Fitting a minibinder to a uracil-DNA glycosylase-like protein

A surface that mixes opposite charges with exposed hydrocarbon poses a problem for any binder. Charged side chains give up favorable contact with water as the interface closes, so they need suitable partners, while the nonpolar groups between them need a close fit. Such a surface is the site here, on a uracil-DNA glycosylase-like domain-containing protein from Nitrospira sp. All structures and binding effects described are computed predictions, with no experimental measurement behind them.

The target sequence is: MNWEDLQSEISKCEECISRWRGHIADPLSMGEIPDPPAKVKVLFVGVAPTNRIGRNRGEHFYSSTRDNLRRELFRLLHDHFDVPVKGLPLEMGNSVFHGEGYFFVHAAKVRPVGQDAPPSEALLYCANRHLKAEITILAPQAVCFLGITNLGPVAFSLLNRRVSETAIRVSFCGWTGWVGLAPQPVRGNRERTGLVIAKLLSLIG

The starting binder, a miniprotein of 69 residues, is: SSDEDEDADDEPDEEIDKILEAAWDRIKAISRALAAAAGVKSPYPNGGPLSNKELGHIMQKLKKILRAQ

Predicted structure:
Amino acid sequence: MNWEDLQSEISKCEECISRWRGHIADPLSMGEIPDPPAKVKVLFVGVAPTNRIGRNRGEHFYSSTRDNLRRELFRLLHDHFDVPVKGLPLEMGNSVFHGEGYFFVHAAKVRPVGQDAPPSEALLYCANRHLKAEITILAPQAVCFLGITNLGPVAFSLLNRRVSETAIRVSFCGWTGWVGLAPQPVRGNRERTGLVIAKLLSLIG
Amino acid sequence: SSDEDEDADDEPDEEIDKILEAAWDRIKAISRALAAAAGVKSPYPNGGPLSNKELGHIMQKLKKILRAQ
Repeated sequence: MNWEDLQSEISKCEECISRWRGHIADPLSMGEIPDPPAKVKVLFVGVAPTNRIGRNRGEHFYSSTRDNLRRELFRLLHDHFDVPVKGLPLEMGNSVFHGEGYFFVHAAKVRPVGQDAPPSEALLYCANRHLKAEITILAPQAVCFLGITNLGPVAFSLLNRRVSETAIRVSFCGWTGWVGLAPQPVRGNRERTGLVIAKLLSLIG
Repeated sequence: SSDEDEDADDEPDEEIDKILEAAWDRIKAISRALAAAAGVKSPYPNGGPLSNKELGHIMQKLKKILRAQ
């Protein structure tokens, strides 16, 4: 199975919607996720895409320069890692981001109703089904989970190991790499998140 | 810097973005043509003598110039 086939399967998956009716809106469309770079150094993992029908927050990481997680991560990468992504048009920013060996995915492939995160059970189900496959196909040198509260349980469920704000070496499904867990890079947390990223980069050389 | 300073350069501007996108594409095309004419193999996936990182830096500088006008 290649990346395109996996994204096509993800876009057709209705398990979360059927099981958690009233809490889950729609899966991501096939065309909303760009192609990954040939080699992924660090795969960033966010919680879930926002609902498109929400106010000005219905967009996601790859579809809008106004996405909050994108803005905060790109600011962090620009200011502390010399990745010139800040303030560029959407596809240009994506090109610089991917050209530096970075990629981004959501743990949940479904949009919650409203602006809240998906229910914990839906998040875990979607991550164990789809995120696990994505990590295996992308084969990144490192994975950085962005969000301790929501993604700490996801990381534990996927890896059967506790992950912290440092880095651990893990293997599953034929993939071996470094994994870190960082807070979302919002204003008060940028330094903490930056330290996790720096540690991962130092380990993958 | 303050929060206001952090956000100023991030604000989208559709007119400026169109200029940046055109410049991005043209610089890459010119760079590839020059490398081919010189017989130089690019070390970068974009085929030119500049990485996407270097192009990104150039585009950020161009954006600042355009916003100042």

The binder's acidic first helix faces the target's R71, R75 and R190. Its second helix lays L20, E21 and W24 against the target's M92 and nearby residues, and its third runs along the target loop from D82 to L88. Each step makes one or more changes to the reference, the best design up to that point, and is judged against it.

The first step combines D3Q, P12Q and Q60T, and the predicted effect is neutral. Binder Q3 gains a hydrogen bond to target R187, and Q12 rests on target T65 and bonds to the backbone of G87. In the third helix, the shorter T60 keeps contact with target P84 and L88 but lacks the glutamine's hydrogen bonds to H78 and the K86 backbone. Gains and losses may cancel, and the starting design remains the reference.

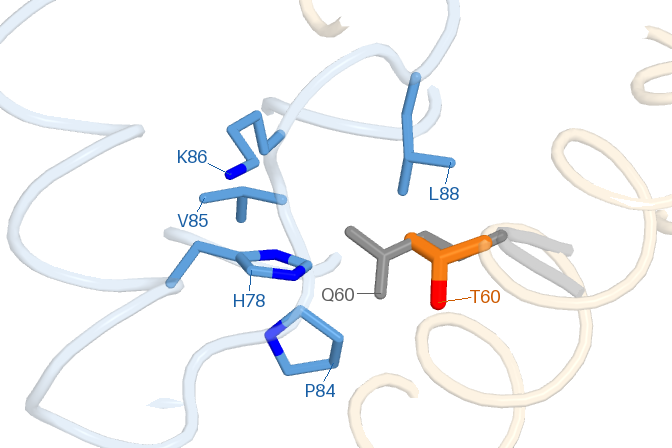
Q60T beside target H78, P84, K86 and L88, with the old side chain in gray, the new one in orange and target residues in blue. Dashes in these pictures mark polar contacts in a single prediction; a bond that most other predictions lack is treated as absent in the text.

Next come H57R and K63R, both in the third helix, and the variant is superior by the score. Binder H57 makes a hydrogen bond to target D82, whereas R57 forms a salt bridge with it and still lies against P84. Binder R63 keeps the lysine's hydrogen bond to the target's G87 backbone and also packs against that glycine. Arginine's flat, charged end suits both a carboxylate and an exposed backbone, though the share due to each change is unknown. Both enter the reference.

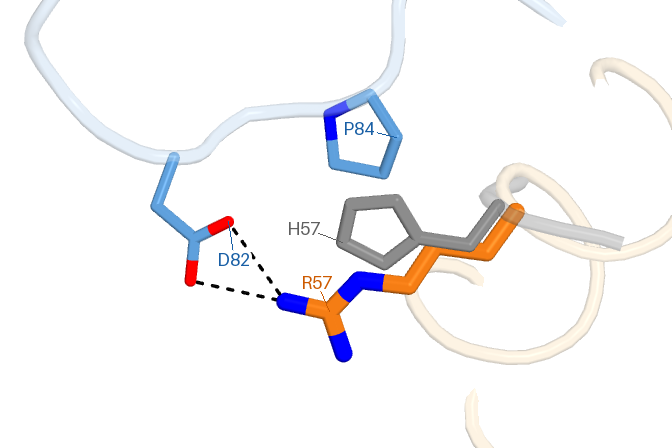
H57R with target D82 and P84.

D3S, in the first helix, leaves the score essentially level. In the current reference, binder D3 forms a salt bridge with target R187, which the neutral serine only grazes. An unfavorable approach between binder E6 and target D79 also disappears, perhaps offsetting the loss. The change is not kept.

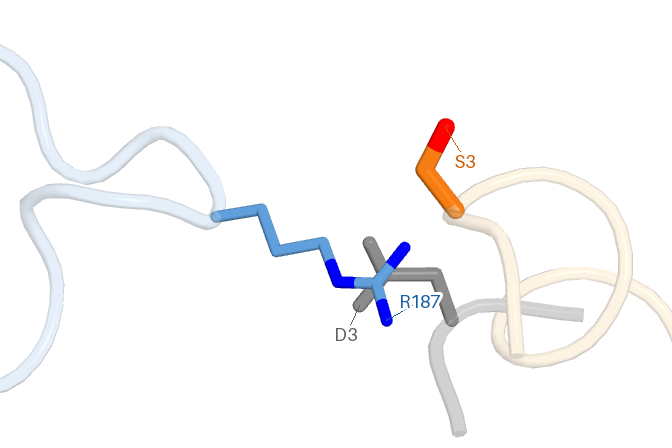
D3S near target R187, with the old binder laid onto the new pose.

For P12F, in the loop after the first helix, the predicted effect is negative. The proline only brushes target T65 and R66, and the phenylalanine finds no lasting partner. Nearby, binder D10 loses its contact with target K86. Proline restricts the backbone, so its replacement may loosen the loop without any return from the aromatic ring. P12 stays.

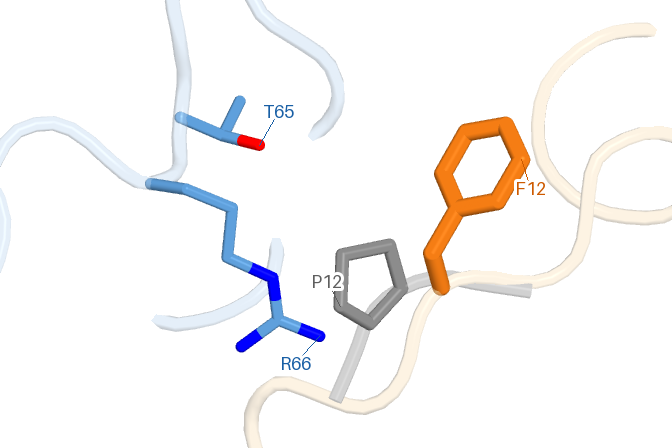
P12F with target T65 and R66.

E21R reverses a charge in the second helix, and the predicted effect is positive. The glutamate lies against target P89 and M92. The arginine keeps the M92 contact and reaches target E91, forming a salt bridge. Its hydrocarbon stem can cover the methionine while its tip pairs with the acid, a likely reason for the gain. Binder D10 also picks up contact with target G87, and binder E11 pairs with target R66. R21 is carried forward.

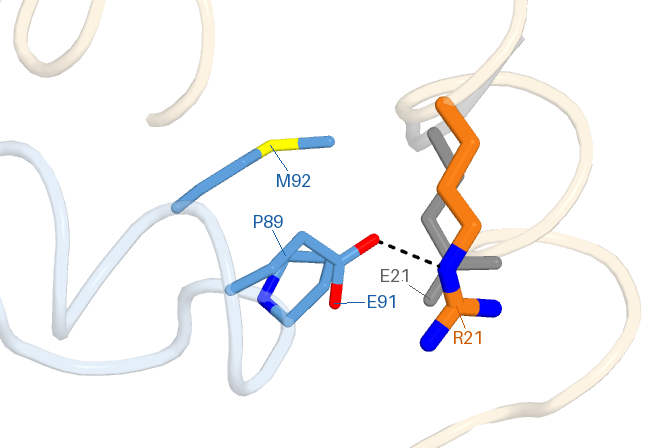
E21R with target P89, E91 and M92.

D3S is tried again on this new reference, and once more the score hardly moves. The salt bridge to target R187 again gives way to a glancing contact, suggesting that this pair near the binder's tip contributes little. The reference keeps D3.

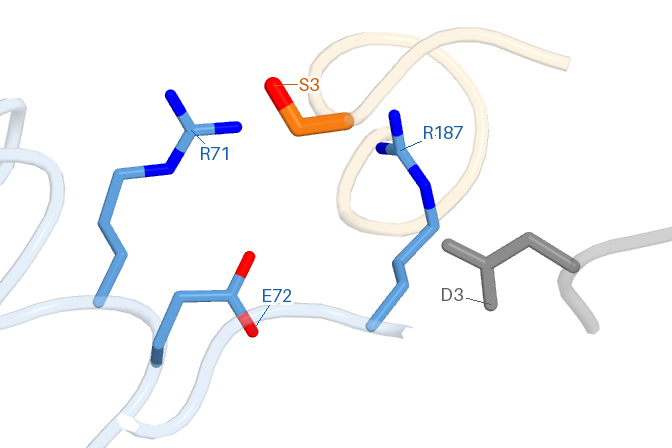
D3S with target R71, E72 and R187, the old binder laid onto the new pose.

The step to E14P has no appreciable predicted effect. Neither residue makes a sustained contact with the target. Position 14 lies at the start of the binder's second helix, where proline is generally easier to accommodate than in the middle. The change is not adopted.

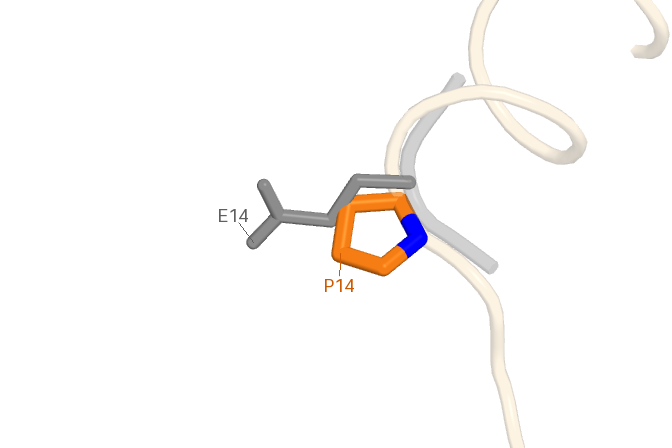
E14P, with no target residue close enough to be drawn.

With P12M and R57D together, the design is far inferior by the score. Binder D57 still touches target P84, but the salt bridge to D82 is gone, and a negative charge now occupies a position facing that acid. Binder M12 has no stable partner, while neighboring D10 and E11 lose contacts with target K86, G87 and R66. Charge repulsion and a disturbed loop are both plausible causes, and neither change is retained.

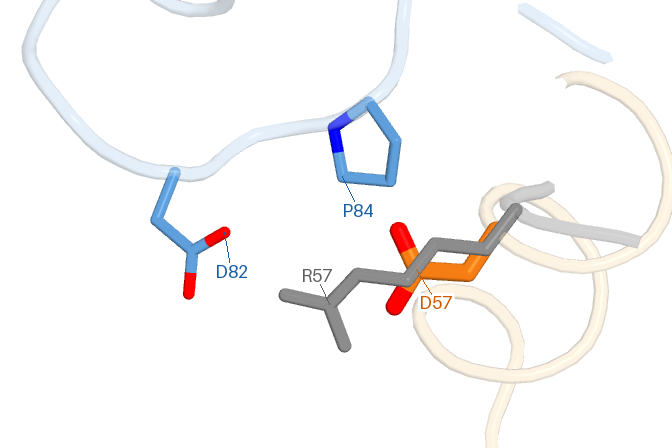
R57D with target D82 and P84.

R21Q has a negative predicted effect. The glutamine still packs against target M92 but loses the contact and salt bridge with E91, and the pairing of binder E11 with target R66 lapses too. Since glutamate, glutamine and arginine all reach M92, the advantage of R21 probably lies in its positive tip. It stays in the reference.

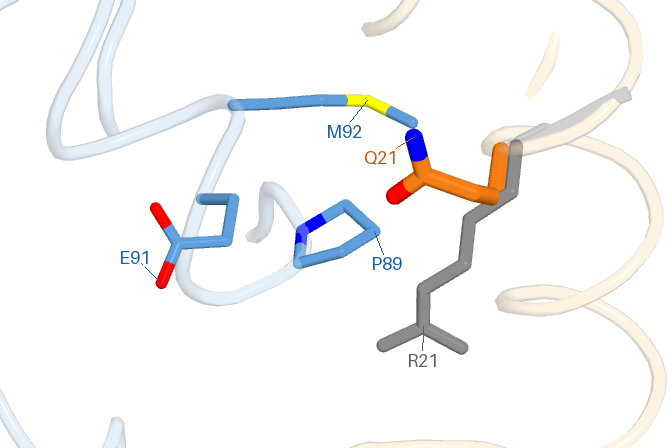
R21Q with target P89, E91 and M92.

The following step joins D3E, K53R and G56W, and the predicted effect is strongly negative. The binder can no longer be placed on the target with confidence, so only the old contacts offer guidance. Binder D3 pairs with target R187, K53 bridges target D82 and E100, and G56 just skims target P84, L88 and V96. The first two changes preserve charge, whereas tryptophan adds great bulk where there was no side chain. Crowding is a reasonable suspicion, but this variant does not isolate it and is set aside.

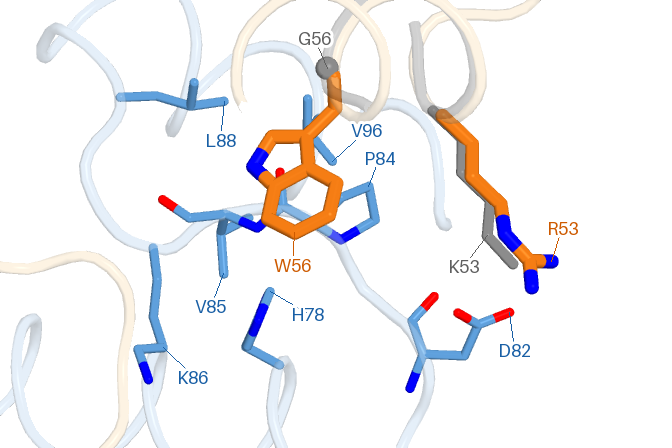
K53R and G56W near target D82, P84, L88 and V96, with the variant laid onto the earlier design's pose.

E11D with R21T is inferior by the score. In the binder's loop, the shorter D11 trades target R66 for R71 as its salt-bridge partner. T21 loses the link to target E91 and only grazes P89 and M92. This agrees with a need for length and positive charge at position 21, although the loop change may contribute. The reference stands.

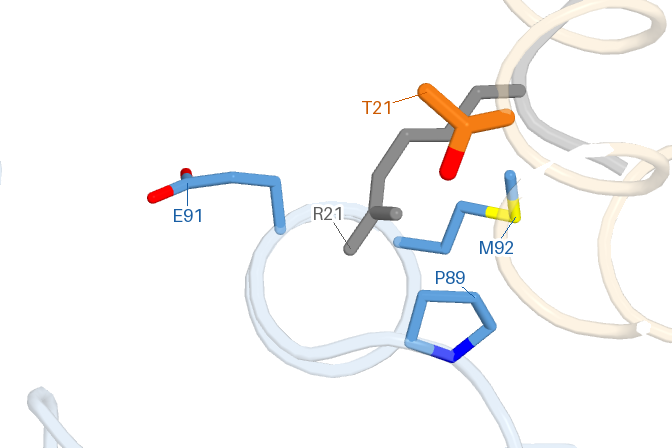
R21T with target P89, E91 and M92.

Shortening a third-helix side chain with R63A gives a negative predicted effect. Alanine cannot make the arginine's hydrogen bond to the target's G87 backbone and scarcely reaches that residue. Binder R67 takes up a bond to G87, but binder D7 loses its salt bridge to target R75, and binder D10 loses contact with K86 and G87. A methyl group seems too small to support this part of the interface, and R63 is kept.

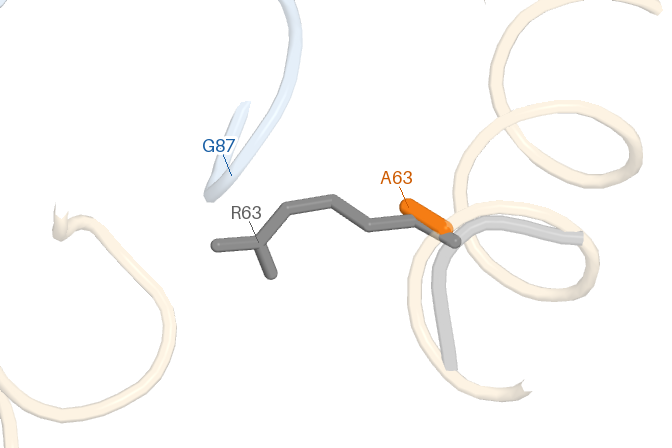
R63A with target G87.

The combination of D7E, R26A and P49L is superior by the score. Binder E7 keeps the salt bridge to target R75 and, being a methylene longer, also packs against R71, though it comes near the like charge of target E72. Binder positions 26 and 49 have no persistent target contact before or after, so any effect there would be indirect, perhaps through the fold. The credit cannot be divided, and all three changes pass into the reference.

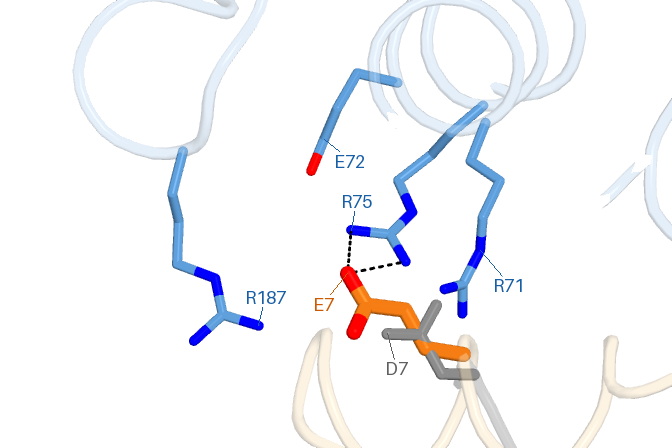
D7E with target R71, E72, R75 and R187.

R21H, G56F and R57K together have a strongly negative predicted effect, and no reliable binding arrangement emerges. The changes replace the binder arginines that pair with target E91 and D82, although lysine preserves the charge at position 57. They also put a ring at position 56, facing target P84, L88 and V96. Any of them could contribute, and none is kept.

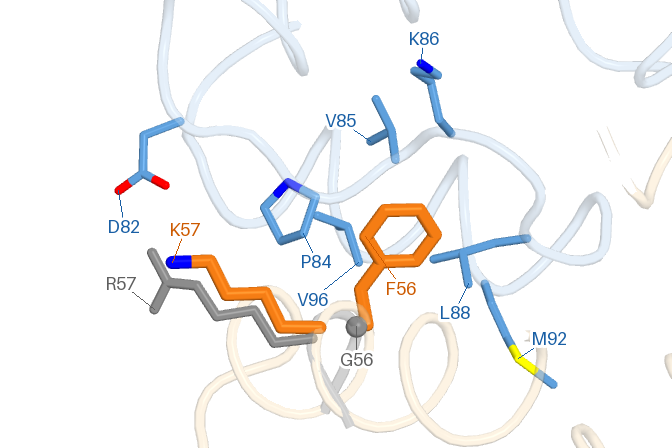
G56F and R57K near target D82, P84, L88 and V96, with the variant laid onto the earlier design's pose.

G56E alone is far inferior by the score, again without a dependable placement of the binder. Here the loss can be assigned to one position. Glycine probably lets the third helix lie close to target P84, L88 and V96, whereas glutamate forces both bulk and charge toward that nonpolar patch. Lack of room would also account for the tryptophan and phenylalanine variants. G56 remains.

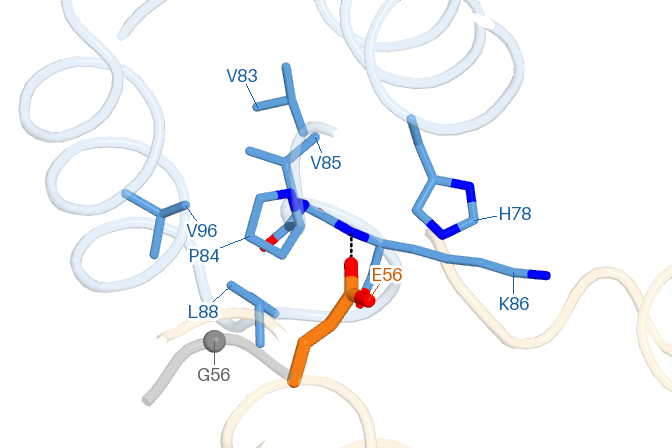
G56E among target H78, P84, L88 and V96.

R63L is about equal to the reference by the score. Leucine gives up the hydrogen bond to target G87 but still packs against it. Elsewhere contacts shift both ways: binder W24 gains target V96, for example, while binder D3 loses R190. Set beside the alanine result, this suggests that covering G87 matters more than bonding to it. The reference is unchanged.

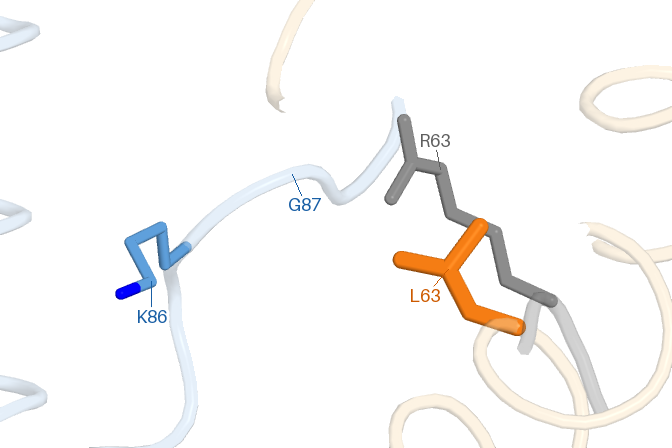
R63L with target K86 and G87.

Pairing P12A with R63Y produces a strongly negative predicted effect. Binder A12 loses the proline's slight contact with target T65, Y63 fails to settle against target G87, and binder D3 loses its salt bridges to R187 and R190. Size alone does not appear to suffice at position 63, where a rigid ring may fit poorly, but the loss of the loop proline could be responsible as well. Neither change is kept.

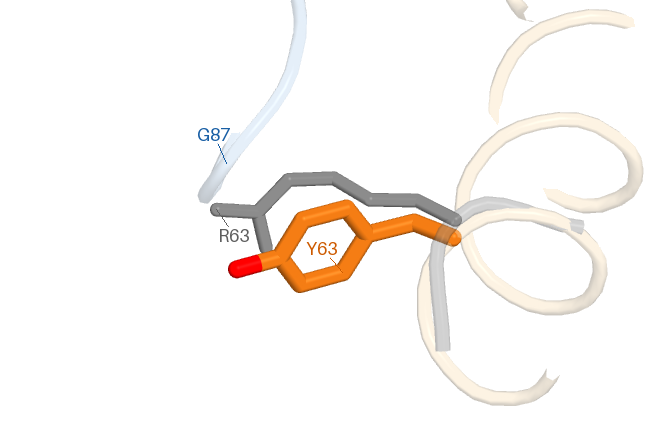
R63Y with target G87.

The best design overall carries D7E, E21R, R26A, P49L, H57R and K63R. It is far superior to the start by the score, and its interface is predicted with confidence.

Its sequence is: SSDEDEEADDEPDEEIDKILRAAWDAIKAISRALAAAAGVKSPYPNGGLLSNKELGRIMQKLRKILRAQ

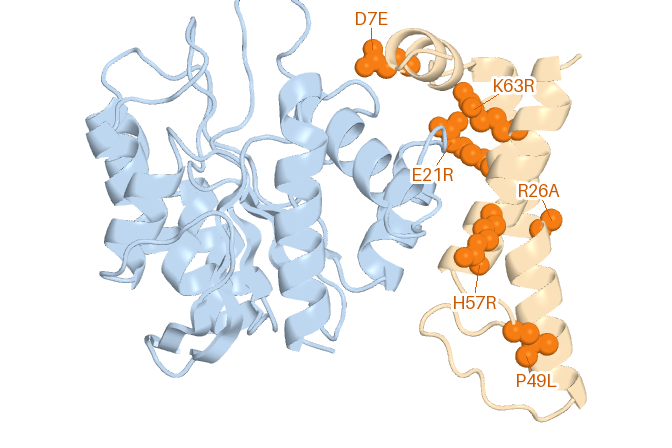
The final complex, with the target in pale blue, the binder in pale orange and side chains that differ from the start as orange spheres.

For this target, the predictions favor a close fit over the nonpolar center with matched charges around it. Binder L20, W24 and M59 cover target M92, N52 bonds to the S95 backbone, and Q60 lies on P84 and L88. Of these, only Q60 is varied, so their importance is inferred from the modelled contacts. The clearest single preferences are glycine at binder position 56 and arginine at position 21, opposite target E91. Positive side chains at binder positions 53 and 57 suit target D82 and E100, and position 63 favors a side chain that packs on target G87, such as arginine or leucine. An acidic first helix, including E7, complements the target's arginines around R75, though the charge at position 3 appears dispensable.

The predictions weigh against added bulk or charge at binder position 56, a shorter neutral residue at 21, and alanine at 63 or phenylalanine in place of P12. An acid at 57 and tyrosine at 63 are also best avoided, with less certainty, because each is tested only alongside a change to that proline.